A binder for this site has to suit two kinds of chemistry at once. The target, a toxin from Bacteroidota (possibly just one domain of it), presents aromatic and aliphatic side chains interspersed with charged ones, spread over helices, a short strand and a loop. Covering the oily groups sheds water favorably, but covering a charge is costly unless it gains a partner. The binder facing this problem is a nanobody of 118 residues.

Target sequence: MPKYDFLISIKAKEDLQRIWEYTFENWSENQADDYYLSIVNKIEQICDHPFSGIDCDFIRAGYRKAWIKSHVIFYRLASNHTIEIIRILHQKQDVNPDLFL

Starting nanobody: QVQLVESGGGLVQPGGSLRLSCVASGFTSSDYSMNWFRQAPGKEREFVAGVDMLINKTYYADSVKGRFTVSRDDAKNTVYLQMNSLKPEDTGVYYCKRERVGRDDNLWGQGTQVTVSS

The structures here are computed rather than measured, so every effect on binding is a prediction. Residues are numbered sequentially along each chain, not by an antibody scheme. Each candidate makes a single substitution in the template, the best design so far, and is compared with it. At the outset, the nanobody's CDR2 loop lies against the target's helices around Trp20 and Tyr36, while CDR3 reaches toward the target's Lys3, Asp5 and Glu44.

What happens when CDR1 is changed from serine 30 to alanine? The substitution is predicted to be tolerated, with about the same result as before. The serine rests against the target's Phe6, whereas the alanine only grazes the target's Lys13. Neither the hydroxyl nor that contact with the ring seems to contribute much. The starting design remains the template.

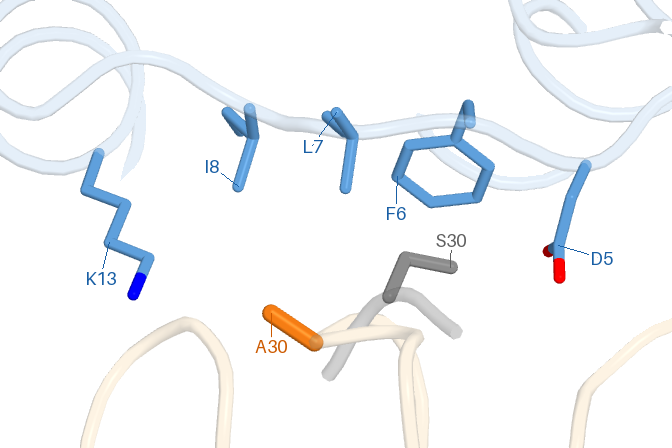
Serine 30 to alanine, with the old side chain in gray, the new one in orange and target residues, including Phe6 and Lys13, in blue. Each close-up shows one of several predicted models, with close polar atoms joined by dashes; a bond that most other predictions lack is treated as absent in the text.

How does serine 33 to aspartate, also in CDR1, fare? The modelled interaction gets stronger. Neither side chain makes a lasting contact with the target, but the whole nanobody sits differently. Its Met53 now meets the target's Phe6, and its Leu54 leaves the target's Tyr36 for Phe6 and Ile8. The binder's Ile55 also loses the target's Trp20, and its Lys57 gives up a salt bridge to the target's Glu29.

The benefit is presumably indirect, perhaps coming from better nonpolar packing against the target's strand, though the contacts do not show how the aspartate causes the shift. This candidate becomes the template.

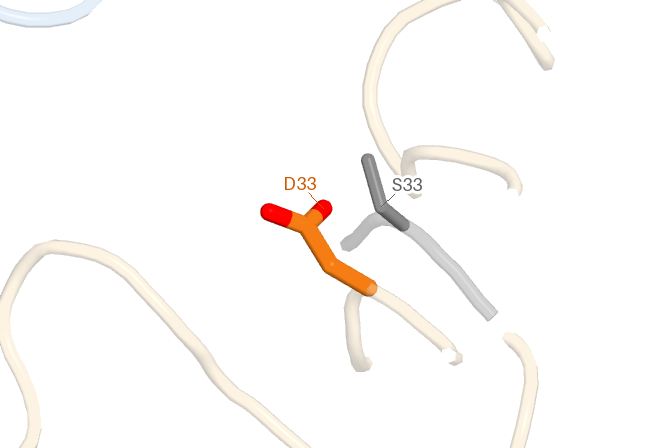
Serine 33 to aspartate, with no target residue near enough to be drawn.

What follows from tyrosine 59 to histidine in CDR2? This is predicted to strengthen binding. The tyrosine lies against the target's Tyr36 and Leu37, and the histidine keeps only Leu37. Lost contact does not itself explain a gain, but a smaller polar ring may fit more comfortably beside a helix that also carries the target's Asp33. His59 is carried forward along with the binder's Asp33.

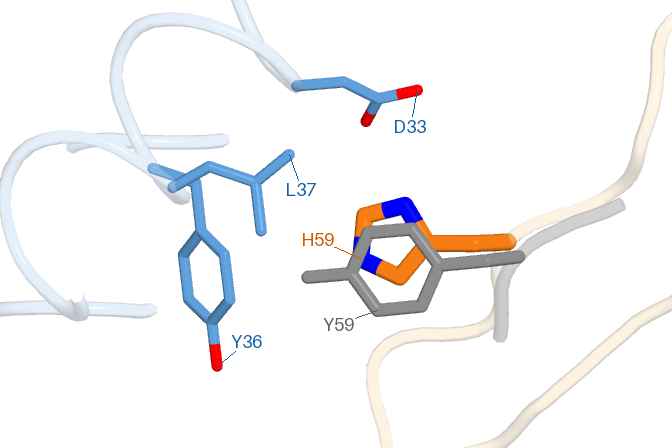
Tyrosine 59 to histidine, shown with the target's Asp33, Tyr36 and Leu37.

What is the effect of serine 29 to valine in CDR1? It is predicted to be very damaging, and the candidate has no reliable placement on the target. The serine has no consistent target contact to lose, so the interface offers no explanation. A branched, nonpolar side chain might disturb the shape of the loop. The template keeps Ser29.

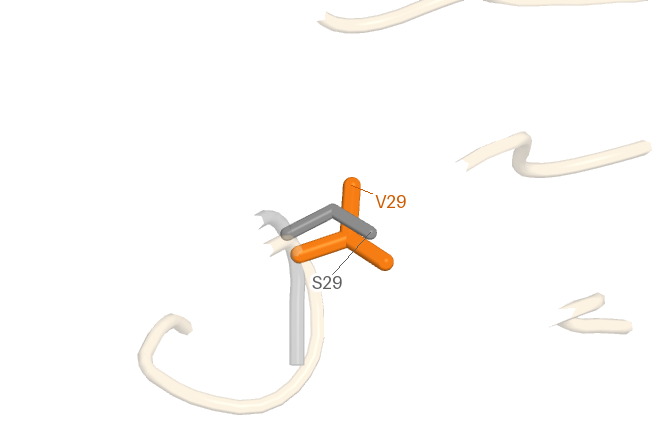
Serine 29 to valine, overlaid on the template's pose, with no target residue close enough to appear.

How does the design respond to lysine 57 to leucine in CDR2? The modelled interaction gets much weaker, leaving the binding position uncertain. In the template, the lysine lies along the target's Trp20 and Tyr36 and forms a salt bridge with the target's Asp33. Leucine is nonpolar enough for the rings, but it is shorter, branched and uncharged. Either the charge or the slender, flexible shape could be what is missed, and this comparison cannot separate them. Lys57 stays.

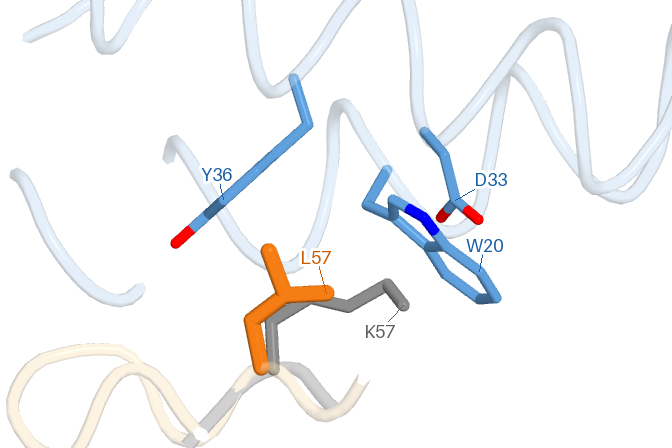
Lysine 57 to leucine, placed on the template's pose beside the target's Trp20, Asp33 and Tyr36.

In CDR3, what comes of glycine 102 to histidine? The substitution is predicted to be severely harmful, and no dependable pose emerges. The glycine just brushes the target's Lys3, Tyr4, Asp5 and Cys47. With the backbone passing so near the target, there may be no room for a ring. Glycine also permits backbone angles that other residues resist, which the loop may need. The template is unchanged.

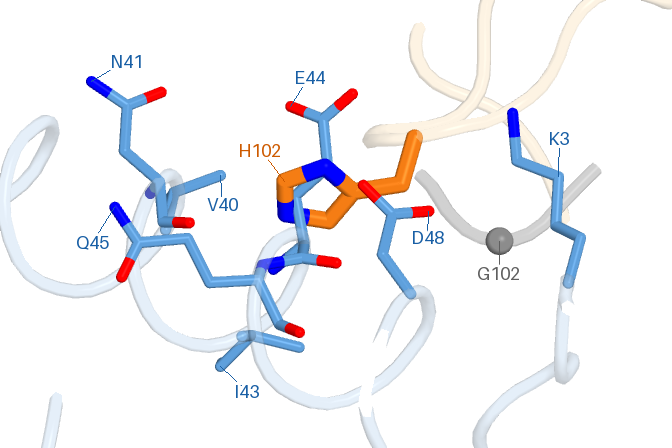
Glycine 102 to histidine, superposed on the template's pose, with target residues including Lys3, Val40, Asn41 and Glu44.

What does arginine 100 to leucine do in the same loop? It is predicted to weaken binding sharply, to the point that the complex cannot be modelled with confidence. The arginine forms a salt bridge with the target's Asp5 and a hydrogen bond to the backbone of the target's Phe6. A leucine side chain can provide neither, so the likely cost is the loss of a polar anchor on the strand. Arg100 is retained.

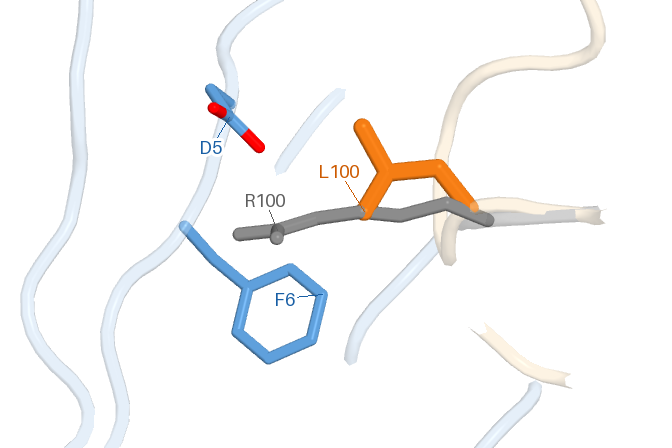
Arginine 100 to leucine, laid onto the template's pose near the target's Asp5 and Phe6.

And what of glycine 102 to alanine? The modelled interaction becomes far weaker, again without a trustworthy pose. Alanine adds only a methyl group where the glycine skims the target from Lys3 to Asp5 and at Cys47. Since both a methyl and a ring fare badly, the position probably needs either the absence of a side chain or glycine's backbone freedom. The template keeps its glycine.

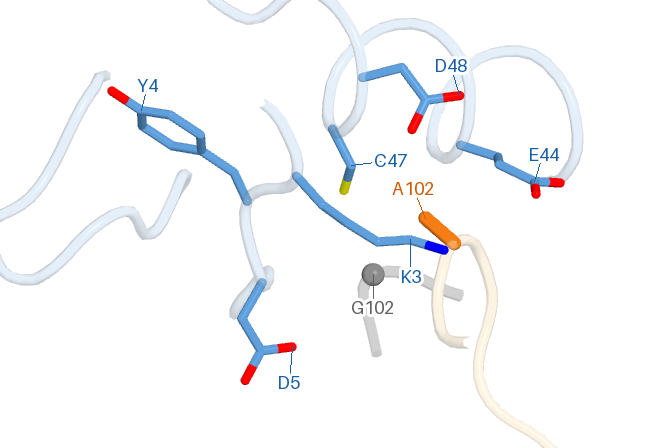
Glycine 102 to alanine, overlaid on the template's pose, with target residues including Lys3, Tyr4, Asp5 and Cys47.

Back in CDR2, how does isoleucine 55 to tyrosine turn out? It is predicted to be highly damaging, and the candidate's placement is doubtful. The isoleucine nestles among the target's Lys13, Leu16, Gln17 and Tyr36. A compact aliphatic group suits such a space between helices, whereas a long, rigid ring with a polar tip may be unable to settle into it. Ile55 remains in the template.

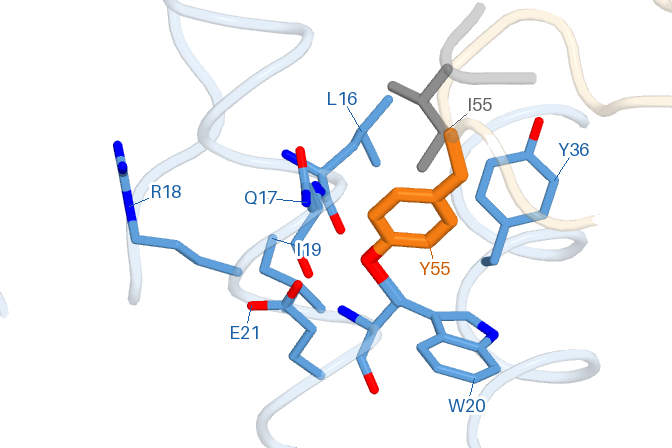
Isoleucine 55 to tyrosine, with target residues including Leu16, Gln17, Trp20 and Tyr36.

What is the result of arginine 100 to alanine in CDR3? This is predicted to be very harmful, and the model finds no convincing arrangement. Like leucine, alanine cannot replace the salt bridge to the target's Asp5 or the hydrogen bond to the backbone of its Phe6. Because a small nonpolar residue does badly too, missing polar interactions are a likelier cause than crowding by leucine. The arginine stays.

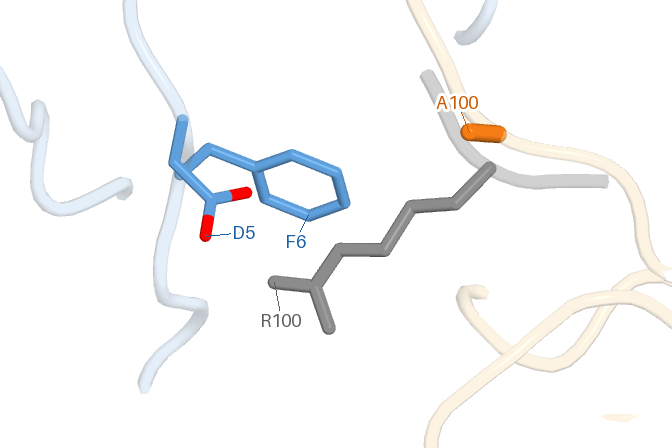
Arginine 100 to alanine, set on the template's pose next to the target's Asp5 and Phe6.

Further along CDR3, what happens with arginine 103 to tyrosine? Binding is predicted to weaken greatly, with no secure pose. In this template the arginine lies against the target's Asp5 and forms a salt bridge with it. Tyrosine offers bulk and a hydroxyl but no positive charge, which suggests that size and hydrogen bonding alone are not enough beside this carboxylate. The template is left as it is.

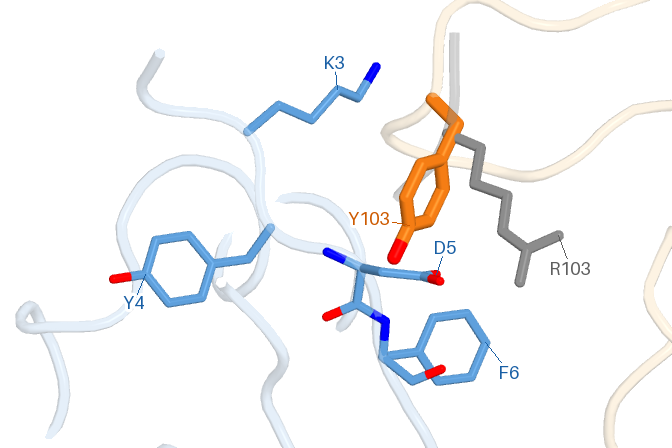
Arginine 103 to tyrosine, superposed on the template's pose with the target's Lys3, Tyr4, Asp5 and Phe6.

How does aspartate 52 to leucine in CDR2 compare? The substitution is predicted to be advantageous. The aspartate touches the target's Tyr36 and hydrogen bonds to it, while the leucine keeps the packing without the bond. The pose also shifts. The binder's Leu54 returns to Tyr36 and adds a backbone hydrogen bond to it, and its Ile55 regains the target's Trp20. In exchange, the binder's Met53 leaves the target's Phe6, Ile55 leaves the target's Lys13, and the binder's Lys57 loses its salt bridge to the target's Asp33.

A plausible reading is that leucine spares the cost of burying a charge against an aromatic ring, while the neighboring backbone takes over the hydrogen bonding. This candidate is the new template.

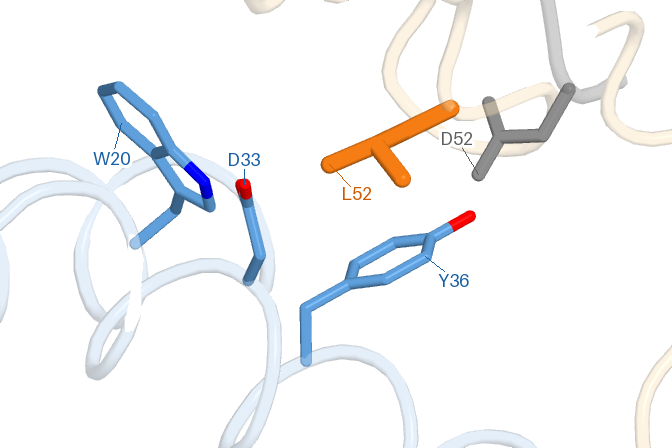
Aspartate 52 to leucine, shown with the target's Trp20, Asp33 and Tyr36.

With Leu52 in place, what does lysine 57 to leucine do? The modelled interaction gets much weaker. Both side chains rest on the target's Trp20, and the lysine has no salt bridge to lose here, so the contacts do not account for the drop. Leucine has now fared badly with and without that bridge in the template. Longer-range attraction to the target's acidic residues, or the way lysine lies along the ring, may matter instead. Lys57 is kept.

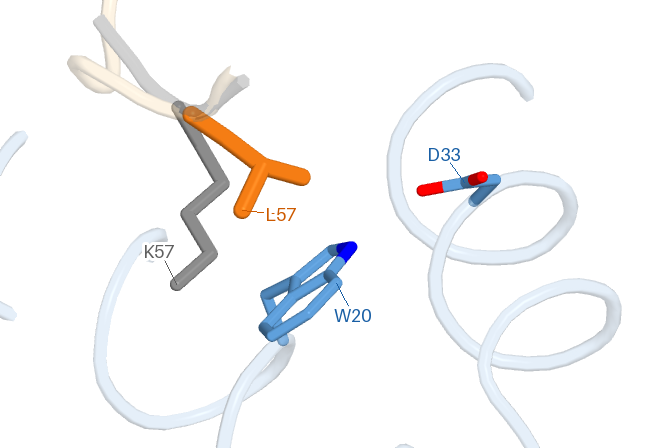
Lysine 57 to leucine, beside the target's Trp20 and Asp33.

What about lysine 57 to arginine? It is predicted to be harmful, though less drastically than leucine. Arginine also lies on the target's Trp20, so the contacts again leave the difference unexplained. Taken together, the variants suggest that a positive charge helps and that lysine's narrow tip fits better than a broad guanidinium group. The template does not change.

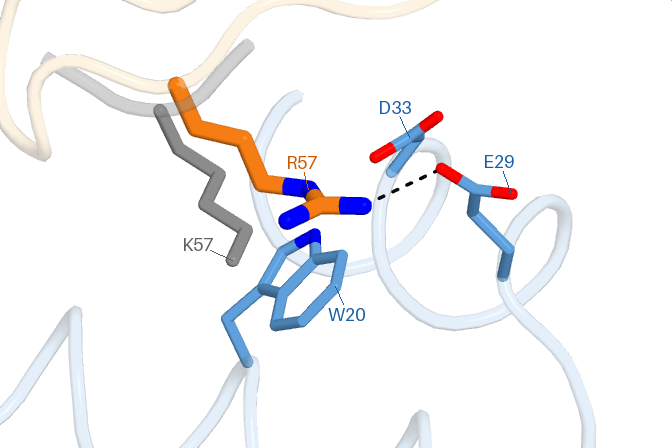
Lysine 57 to arginine, with the target's Trp20, Glu29 and Asp33.

What does leucine 52 to glycine bring to CDR2? It is predicted to be strongly damaging, and the pose becomes unreliable. Glycine removes the side chain that covers the target's Tyr36 and may also loosen the loop. Seen alongside the aspartate, this implies that being uncharged is not sufficient and that the position benefits from nonpolar bulk. Leu52 stays.

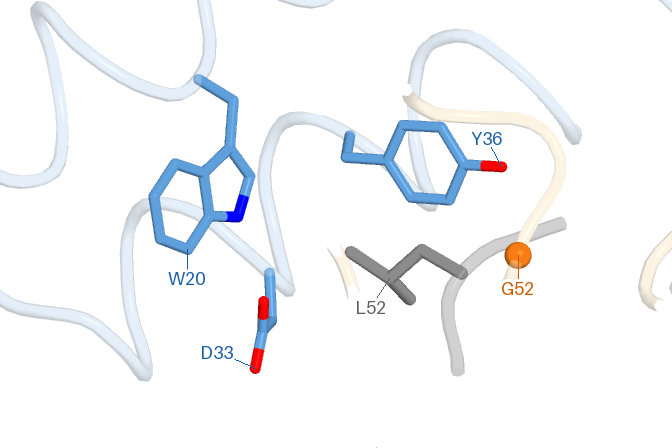
Leucine 52 to glycine, near the target's Trp20, Asp33 and Tyr36.

How does arginine 103 to glutamate in CDR3 play out? It is predicted to weaken binding severely, with no credible pose. In the current template, the arginine forms salt bridges with the target's Asp5 and Glu44, and lies against Glu44 and the like-charged Lys3. Glutamate could in principle pair with that lysine, but it would face the acidic residues as well. As with tyrosine, the result suggests that this spot calls for a positive charge. Arg103 is retained.

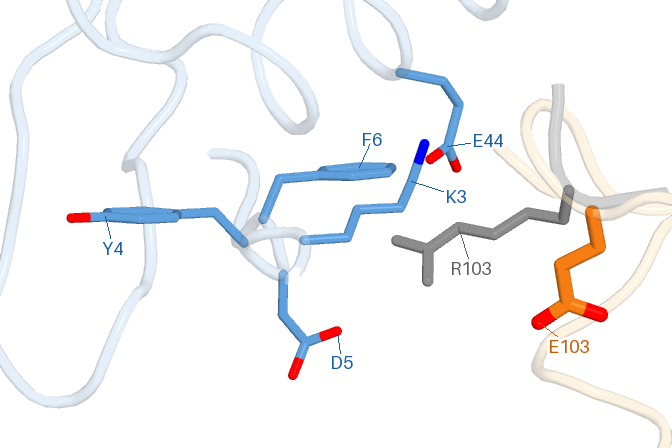
Arginine 103 to glutamate, overlaid on the template's pose, with target residues including Lys3, Asp5 and Glu44.

What is the outcome of methionine 53 to tyrosine in CDR2? The substitution is predicted to be helpful. The methionine only grazes the target's Tyr36, while the tyrosine lightly touches the target's Phe6, Tyr36, Val40 and Glu44. A broad ring with a hydroxyl may suit this boundary between nonpolar and acidic surface, although such faint contacts explain the gain only in part. Tyr53 is carried forward.

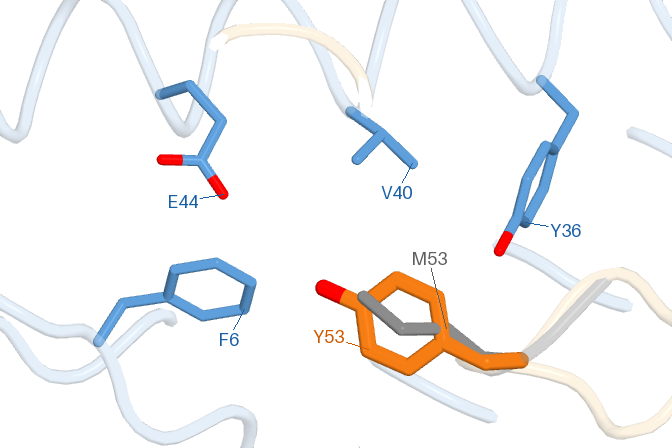
Methionine 53 to tyrosine, with the target's Phe6, Tyr36, Val40 and Glu44.

That last candidate is the best overall. It combines serine 33 to aspartate, tyrosine 59 to histidine, aspartate 52 to leucine and methionine 53 to tyrosine. Its modelled interaction is far stronger than that of the starting design, and its interface is predicted with confidence.

Final nanobody: QVQLVESGGGLVQPGGSLRLSCVASGFTSSDYDMNWFRQAPGKEREFVAGVLYLINKTHYADSVKGRFTVSRDDAKNTVYLQMNSLKPEDTGVYYCKRERVGRDDNLWGQGTQVTVSS

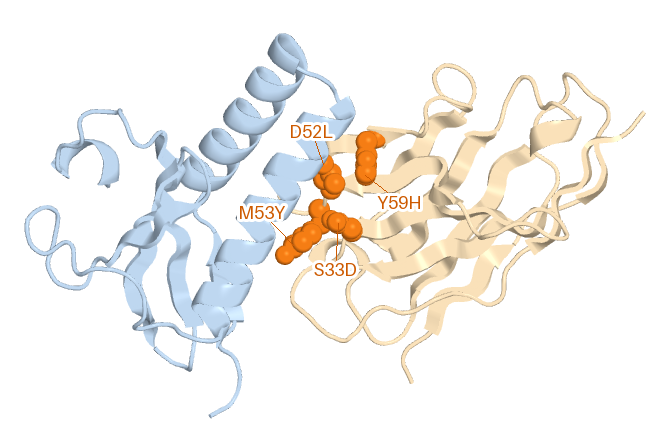
The whole final complex, with the target in pale blue, the binder in pale orange and the side chains that differ from the start as orange spheres.

For this target, the predictions favor a nonpolar CDR2 core with polar partners around it. The binder's Leu52 covers the target's Tyr36, and its Ile55 fits against the target's Leu16, Gln17, Trp20 and Tyr36. The binder's Leu54, never itself varied, spans the target's Phe6, Ile8, Leu16, Tyr36 and Val40. Around this core, the models prefer tyrosine at binder position 53, lysine at 57 against the target's Trp20, and histidine at 59, which in the final complex hydrogen bonds to the target's Asp33. The framework's Lys65 adds a salt bridge to the target's Glu29.

In CDR3, the predictions favor arginines on either side of Val101 and Gly102. The binder's Arg100 ends up paired with the target's Glu44, and its Arg103 with Asp5 and Glu44. Val101 lies on the target's Val40 and Asn41, while the backbone of Gly102 hydrogen bonds to the target's Lys3. CDR1 appears to act indirectly, with aspartate preferred at 33, serine preferred over valine at 29, and either serine or alanine accepted at 30. The changes the predictions advise against are removing or reversing the CDR3 positive charges, adding a side chain at 102, placing a large ring at 55, swapping Lys57 for leucine or arginine, and stripping the side chain from position 52.